The target is peptide methionine sulfoxide reductase MsrA/MsrB (MsrB domain) from Streptococcus pyogenes serotype M3.

Target sequence: ATEIKAKLSADEYRVTQKNETEKAFSNRYWDSFDAGIYVDVVTGEPLFSSKDKFESGCGWPSFSRPISPDVVRYKEDKSFNMTRTEVRSRSGNSHLGHVFTDGPKDQGGLRYCINSLSITFIPK

Starting nanobody, numbered sequentially along the chain: EVQLLESGGGEVQPGGSLRLSCAASGFTLSDSDVSWYRQAPGKQREWVSVILDDGSTRYAESVKGRFTISRDNAKNTLYLQMSSLRAEDTAVYYCAKPREGDYPYGEGEMGYWGQGTLVTVKP

Predicted complex (target, then binder):
């Protein structure tokens, strides 16, 4: 915890470690579609590919799948009078965001709605 | 209770223009992010545009430069000015408001939707 706090910005720490959510439509990657990969801000492990990123109305970066199924973990989240599925990174145990079943049906129907502060873009 | 009521849809020729309205009640438009979505026949609903509580605007790539979202706070009404319309813009257009708070949710949990207004761009 202390090592992670020293490594991350205050905002990155609050999002990844305290499960806060950044502002919709006003975050770094919500409308970015450059080619490359998105890695765990804590550990650098690849999490998502630009190939799986799509435009959504949620206001955060949205992906149809992780880069590999084993890089993320899932947890039930009952906050805000909702039941959602939280997505956490396996390597950093970072809060990433949530997964929903309203994604593009031709890409499997899932939408991983991910905080920009939980990931870092590495261009191709 | 929050209500959203779209109007202004109709038939237009390609290259034409329409302005859609969304009359809001039960909340103040300028206190919330408010969006337009559309759903073409046989397709999933897709996001079109949002006006944030601070007045800034965002657009889907497919409509940038052609559509303008705005609001009239005195009338508590959201607008979508559409120009240079194309066949692929044919859809039922909806306005939508999230529940309170700035957090992700599923589309079925967006909170509030209008009834929709049909826009048809004739070939």

All structures and outcomes here were computed, and none reflects a measured affinity.

## Mutant 1

The binder received alanine in place of Asp33 and serine in place of both Pro104 and Gly108. Only Pro104 had steady contacts, with target Thr21, Trp60, Arg84, Phe100 and Cys113. The mutant was superior by the score and became the current lead. The pose shifted, leaving Ser104 in faint contact, while Ser108 hydrogen-bonded to target Asp102 through backbone and side chain, possibly outweighing the lost packing.

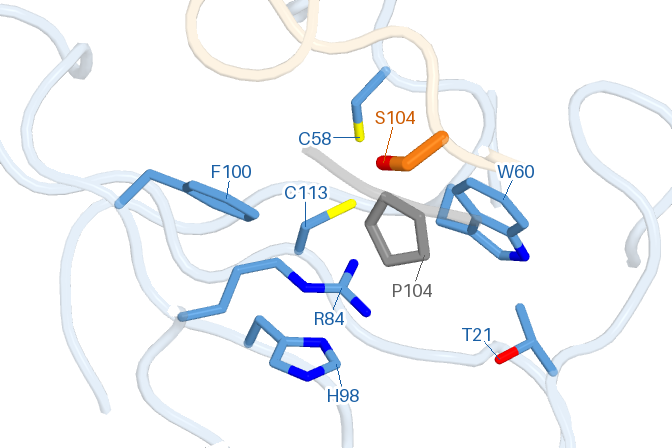
Serine (orange) in place of Pro104 (gray), with target residues in blue, including Trp60 and Phe100. Here and below, any dashes link polar atoms that lie close in one sampled model; the description keeps to bonds found in a majority of the models.

## Mutant 2

Isoleucine went in place of Val50, phenylalanine in place of Gly106 and tyrosine in place of Ser108. The originals had, respectively, touched target Phe25, grazed target Cys58 and bonded to target Asp102. This was predicted to destabilize the complex greatly. Phe106 reached target Phe80 and Met82 in a shifted pose, and Tyr108 lost serine's bonds, suggesting that the rings did not fit the earlier arrangement.

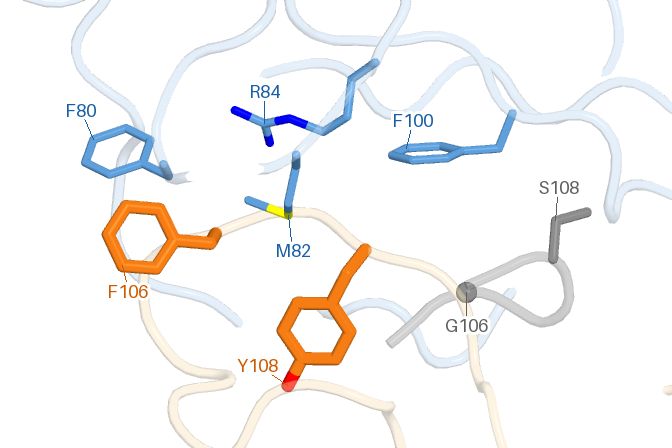
Phe106 and Tyr108 substitutions with target Phe80, Met82 and Phe100, the old binder overlaid on the new pose.

## Mutant 3

Valine was tried in place of Arg58, which lay against target Phe25 and Trp30, and alanine in place of Glu107, near target Asp102. Slightly superior by the score, this became the current lead. Val58 kept the aromatic contacts and Ala107 rested on target Asp102, perhaps helping by removing a repelling charge.

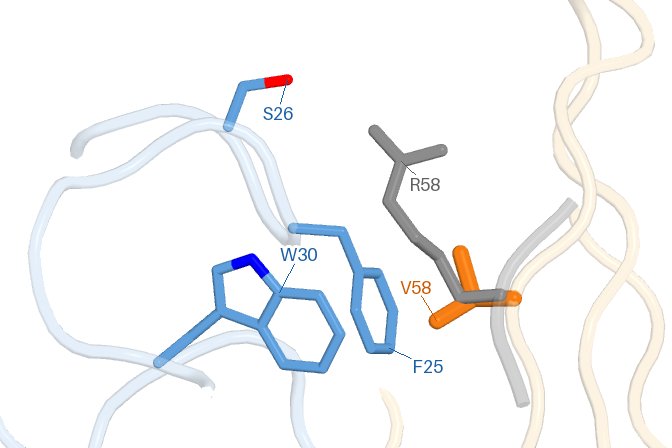
Valine in place of Arg58, with target Phe25 and Trp30.

## Mutant 4

This mutant had asparagine in place of Tyr59, methionine in place of Tyr103 and arginine in place of Ala107. Their respective target contacts had been Glu55 (faintly), Phe80 and Asp102. Predicted stability was about level, so the current lead stayed. Met103 met target Thr21 and Arg107 bonded to the target Asp102 backbone, gains that may have offset losses elsewhere.

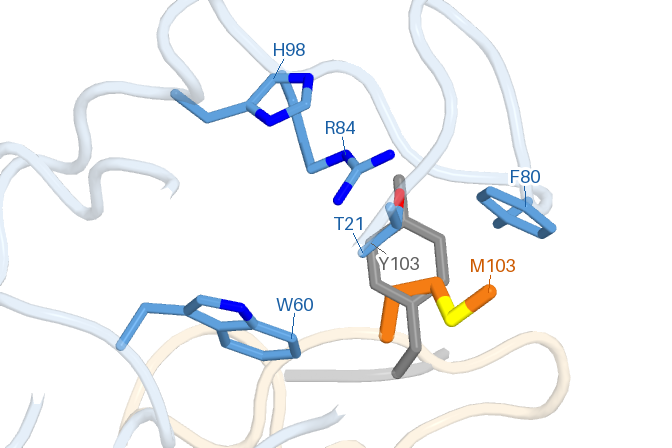
Methionine in place of Tyr103, with target Thr21 and Phe80.

## Mutant 5

Tyrosine stood in place of Arg99 and threonine in place of Tyr103, which had touched target Met82 and Phe80, respectively. The score hardly moved, and neither was kept. Tyr99 preserved its contact while Thr103 only brushed the target, suggesting that the ring at 103 was dispensable here.

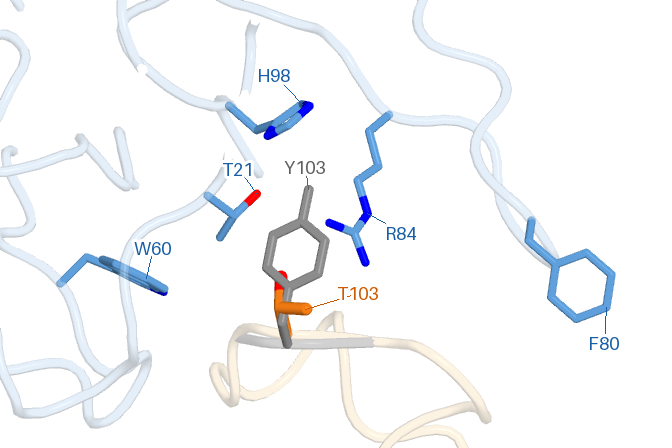
Threonine in place of Tyr103, with target Thr21, Trp60 and Phe80.

## Mutant 6

Threonine went in place of Leu52, a neighbor of target Phe25, and tryptophan in place of binder Asp102, salt-bridged to target Arg84. The pair was inferior by the score. Trp102 covered target Phe80, Met82 and Arg84, but binder Trp47 left target Phe25. Polar Thr52, though still touching that ring, may have suited it less.

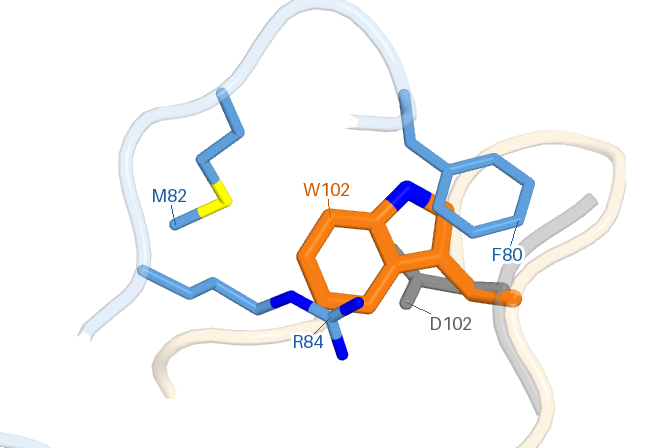
Tryptophan in place of binder Asp102, with target Phe80, Met82 and Arg84.

## Mutant 7

The substitutions were glutamine in place of Leu52, phenylalanine in place of Tyr103 and methionine in place of Tyr105. Leu52 and Tyr105 had shared target Phe25, and Tyr103 had touched target Phe80. Together they were predicted to destabilize the complex. Phe103 gained contacts, but Met105 lost target Ala24, and poorer hydrophobic cover around target Phe25 is a plausible cause.

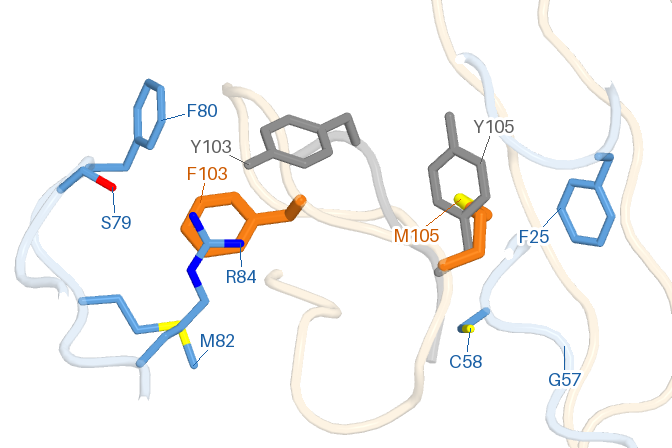
Phe103 and Met105 substitutions, with target Phe25, Cys58 and Phe80.

## Mutant 8

Alanine was put in place of Val50, beside target Phe25, and methionine in place of Glu109, which touched target Phe100 and paired with target Arg111. The result was far inferior by the score. Met109 moved to target Met82, giving up the salt bridge, which probably mattered, although the smaller Ala50 could also have contributed.

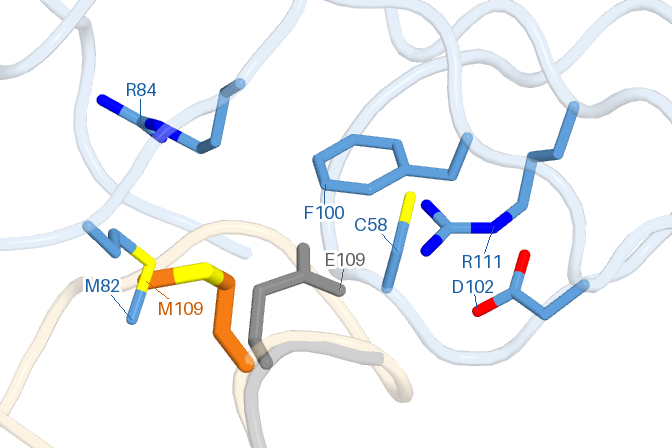
Methionine in place of Glu109, with target Met82, Phe100 and Arg111.

## Mutant 9

Next came valine in place of Leu52, leucine in place of Gly106 and glutamine in place of Ser108, positions near target Phe25, Cys58 and Asp102, respectively. These were predicted to destabilize the complex severely. The binder could not be placed reliably, so contacts offered no explanation.

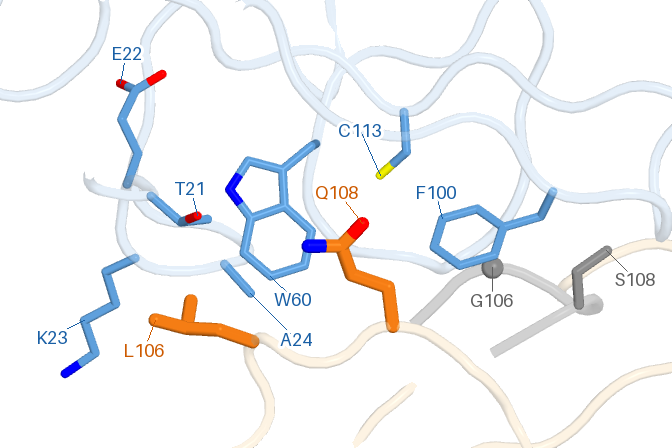
Gln108 and Leu106 substitutions with target Thr21, Trp60 and Phe100, the old binder overlaid on the new pose.

## Mutant 10

Proline went in place of Tyr103, glutamate in place of Ala107 and glycine in place of Ser108. The first had touched target Phe80, the others target Asp102. By the score, the mutant was inferior. Pro103 kept its contact, but Gly108 retained only a backbone bond. Losing the hydroxyl and returning an acid beside target Asp102 may both have hurt.

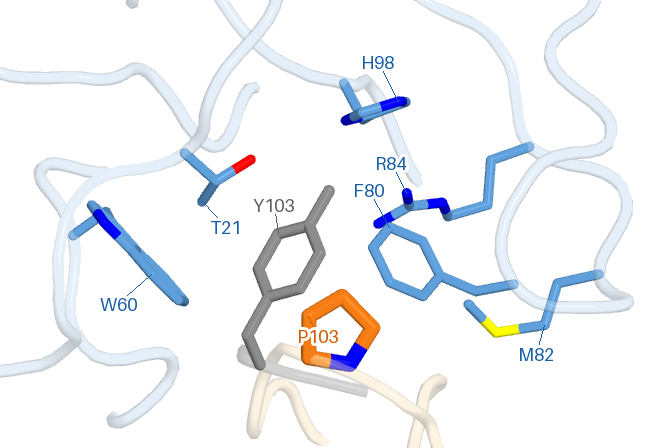
Proline in place of Tyr103, with target Trp60 and Phe80.

## Mutant 11

The binder took valine in place of Arg99, tyrosine in place of Ala107 and glutamine in place of Glu109, whose target partners included Met82, Asp102 and Arg111, respectively. It proved far inferior by the score. Val99 lost contact, Tyr107 kept its partner, and Gln109 reduced the salt bridge to a hydrogen bond, suggesting that charge mattered there.

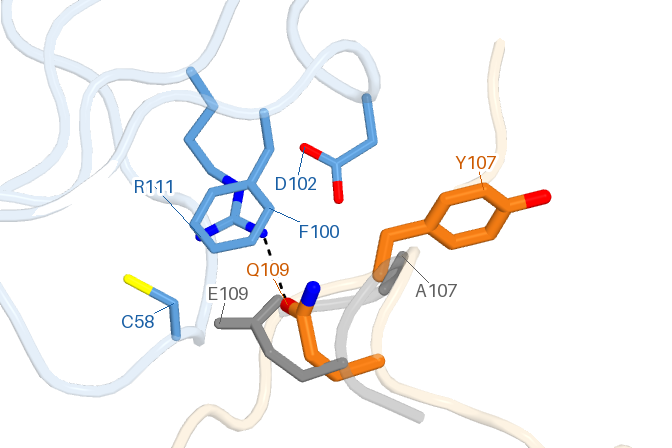
Gln109 and Tyr107 substitutions, with target Phe100, Asp102 and Arg111.

## Mutant 12

Isoleucine went in place of Leu29, tyrosine in place of Arg99 and methionine in place of binder Asp102. Leu29 had no steady contact, Arg99 touched target Met82, and the aspartate paired with target Arg84. The set was predicted to stabilize the complex and became the current lead. Tyr99 and Met102 both met target Met82, and Met102 also reached target Phe80. This hydrophobic patch may prefer uncharged partners, though no substitution was tested alone.

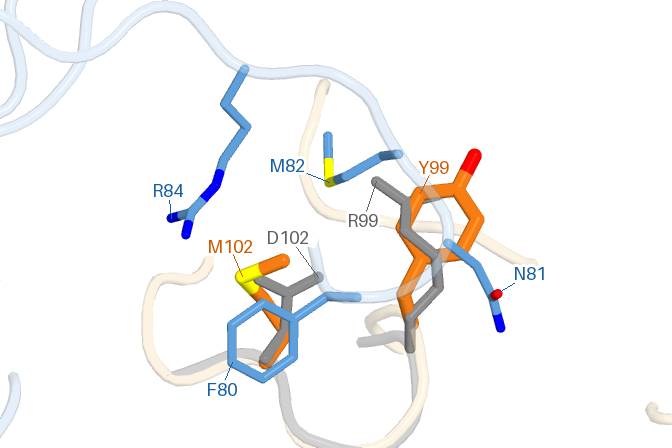
Met102 and Tyr99 substitutions, with target Phe80, Met82 and Arg84.

## Mutant 13

This mutant carried methionine in place of Tyr99, glutamine in place of Met102 and aspartate in place of Tyr103. All three had touched the target's Phe80–Met82 patch. It was inferior by the score. Asp103 formed a salt bridge with target Arg84, but Gln102 only skimmed the patch, so lost nonpolar contact probably outweighed the gain.

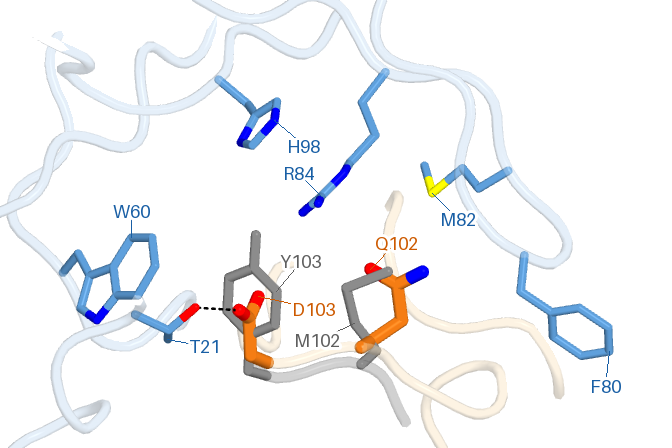
Asp103 and Gln102 substitutions, with target Phe80, Met82 and Arg84.

## Mutant 14

Serine was tried in place of Asp54, arginine in place of Val58 and glutamine in place of Ser104, which had engaged target Lys23, Phe25 and Trp60, respectively. The combination was predicted to destabilize the complex. Arg58 and Gln104 added hydrogen bonds, apparently too little to repay losses that included the salt bridge to target Lys23.

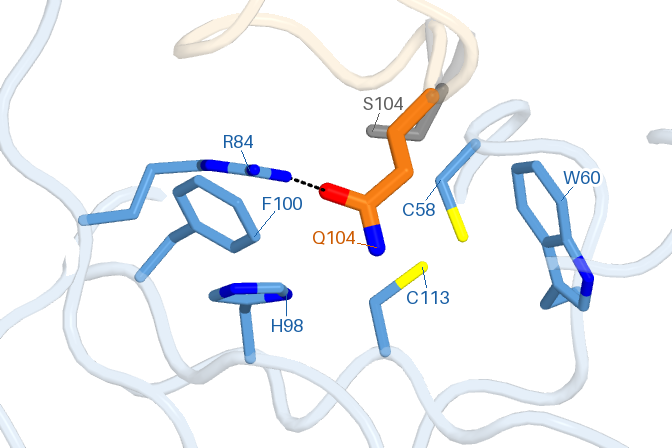
Glutamine in place of Ser104, with target Trp60 and Arg84.

## Mutant 15

Valine went in place of Glu100, methionine in place of Ser104 and glutamine in place of Glu109. Their respective target contacts had included Phe80 (marginally), Trp60 and Arg111. The score marked this as far inferior. Met104 filled space by target Trp60, Phe100 and Cys113, but Gln109 again lacked the salt bridge, a likely contributor.

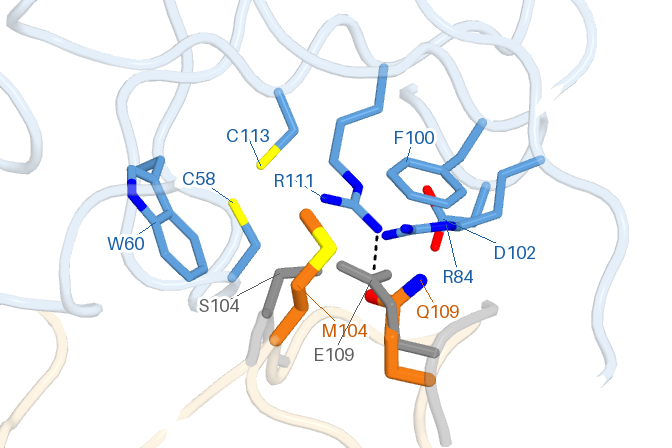
Met104 and Gln109 substitutions, with target Trp60, Phe100 and Arg111.

## Mutant 16

Threonine stood in place of Val58, on target Phe25 and Trp30, and aspartate in place of Gly106, which grazed target Gly57, Cys58, Asp102 and Arg111. The pair was predicted to destabilize the complex greatly. No trustworthy pose emerged, so crowding or repulsion from target Asp102 remained conjecture.

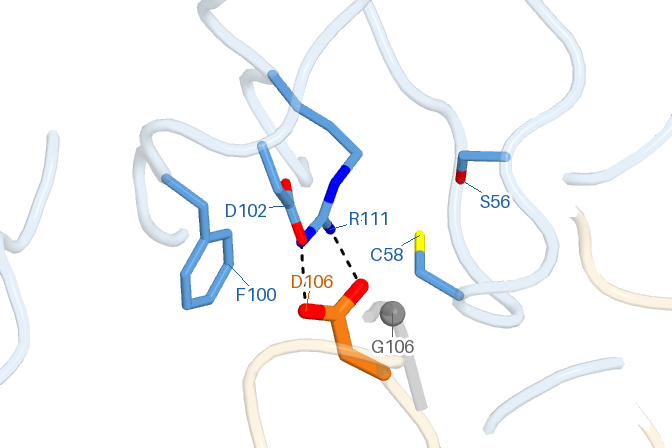
Aspartate in place of Gly106, with target Cys58, Asp102 and Arg111.

## Mutant 17

Arginine returned in place of Val58, on target Phe25 and Trp30, with tyrosine in place of Ser108, which engaged target Phe100 and Asp102. This was far inferior by the score. Tyr108 moved to target Cys58 and Trp60 as the pose shifted, and binder Asp54 and Tyr99 lost contacts. The ring was probably too large for serine's site.

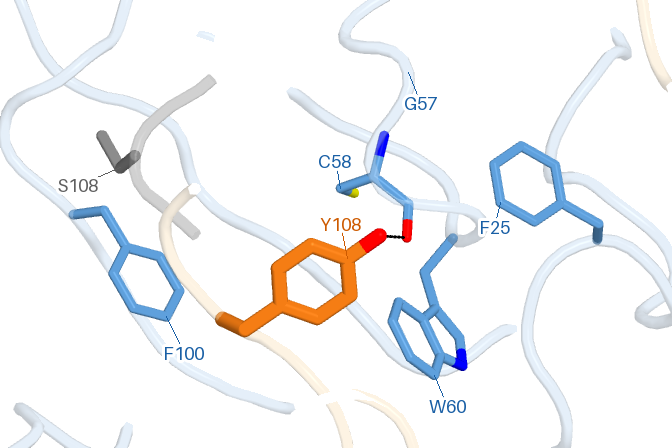
Tyrosine in place of Ser108 with target Cys58 and Trp60, the old binder overlaid on the new pose.

## Mutant 18

Arginine in place of Val58 was joined by histidine in place of Ser104 and glutamate in place of Ala107, at target Phe25, Trp60 and Asp102, respectively. The three were predicted to destabilize the complex. His104 added contacts with target His98 and Cys113, but Glu107 may have been repelled by target Asp102.

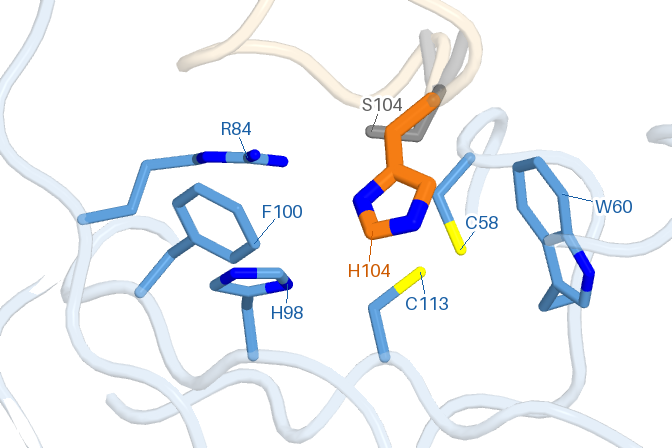
Histidine in place of Ser104, with target Trp60, His98 and Cys113.

## Mutant 19

Isoleucine went in place of Leu52, phenylalanine in place of Tyr99 and glutamine in place of Tyr103, whose target partners included Phe25, Met82 and Phe80, respectively. Predicted stability was essentially unchanged, and the current lead stood. Ile52 and Phe99 preserved their contacts, while Gln103 hydrogen-bonded to target Thr21 and Trp60, perhaps compensating for the lost ring.

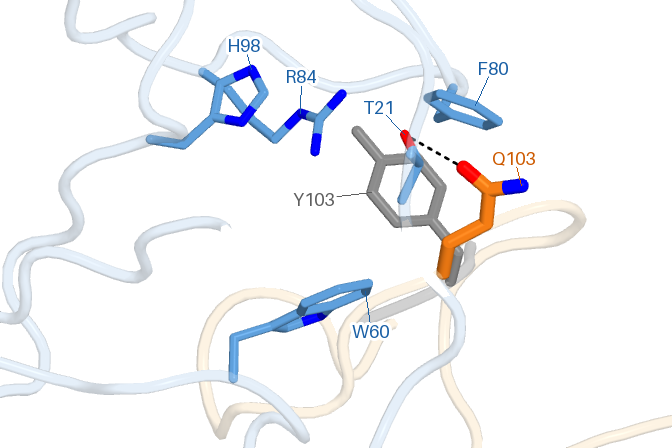
Glutamine in place of Tyr103, with target Thr21, Trp60 and Phe80.

## What the predictions favored

The best design was mutant 12, which also carried the substitutions of mutants 1 and 3. It was far superior to the start by the score, with a confidently modelled interface.

Final sequence: EVQLLESGGGEVQPGGSLRLSCAASGFTISDSAVSWYRQAPGKQREWVSVILDDGSTVYAESVKGRFTISRDNAKNTLYLQMSSLRAEDTAVYYCAKPYEGMYSYGASEMGYWGQGTLVTVKP

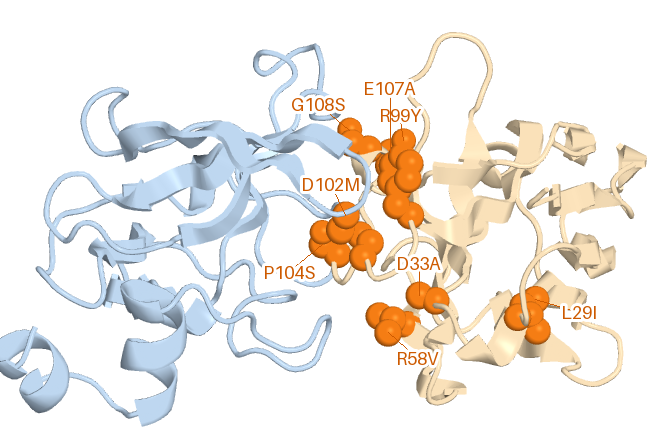
The final complex, with the target pale blue, the binder pale orange and substituted side chains as orange spheres.

Because substitutions came in groups, individual preferences are inferences. The predictions favored hydrophobic cover of target Phe25 by binder Trp47, Val50, Leu52, Val58 and Tyr105, and of the target's Phe80–Met82 patch by an aromatic residue at 99 and methionine at 102. Binder position 103 tolerated varied uncharged side chains.

The favored polar anchors were Glu109 against target Arg111, Asp54 against target Lys23 and Ser108 against target Asp102, with framework Gln44 and Glu61 adding hydrogen bonds. Small residues suited binder positions 104 and 106 to 108, although arginine at 107 appeared in one neutral mutant.

The predictions argued most strongly against replacing Gly106, enlarging Ser108 or neutralizing Glu109, since every mutant doing so was far inferior. Polar residues at 52 and an acid at 107 also looked best avoided.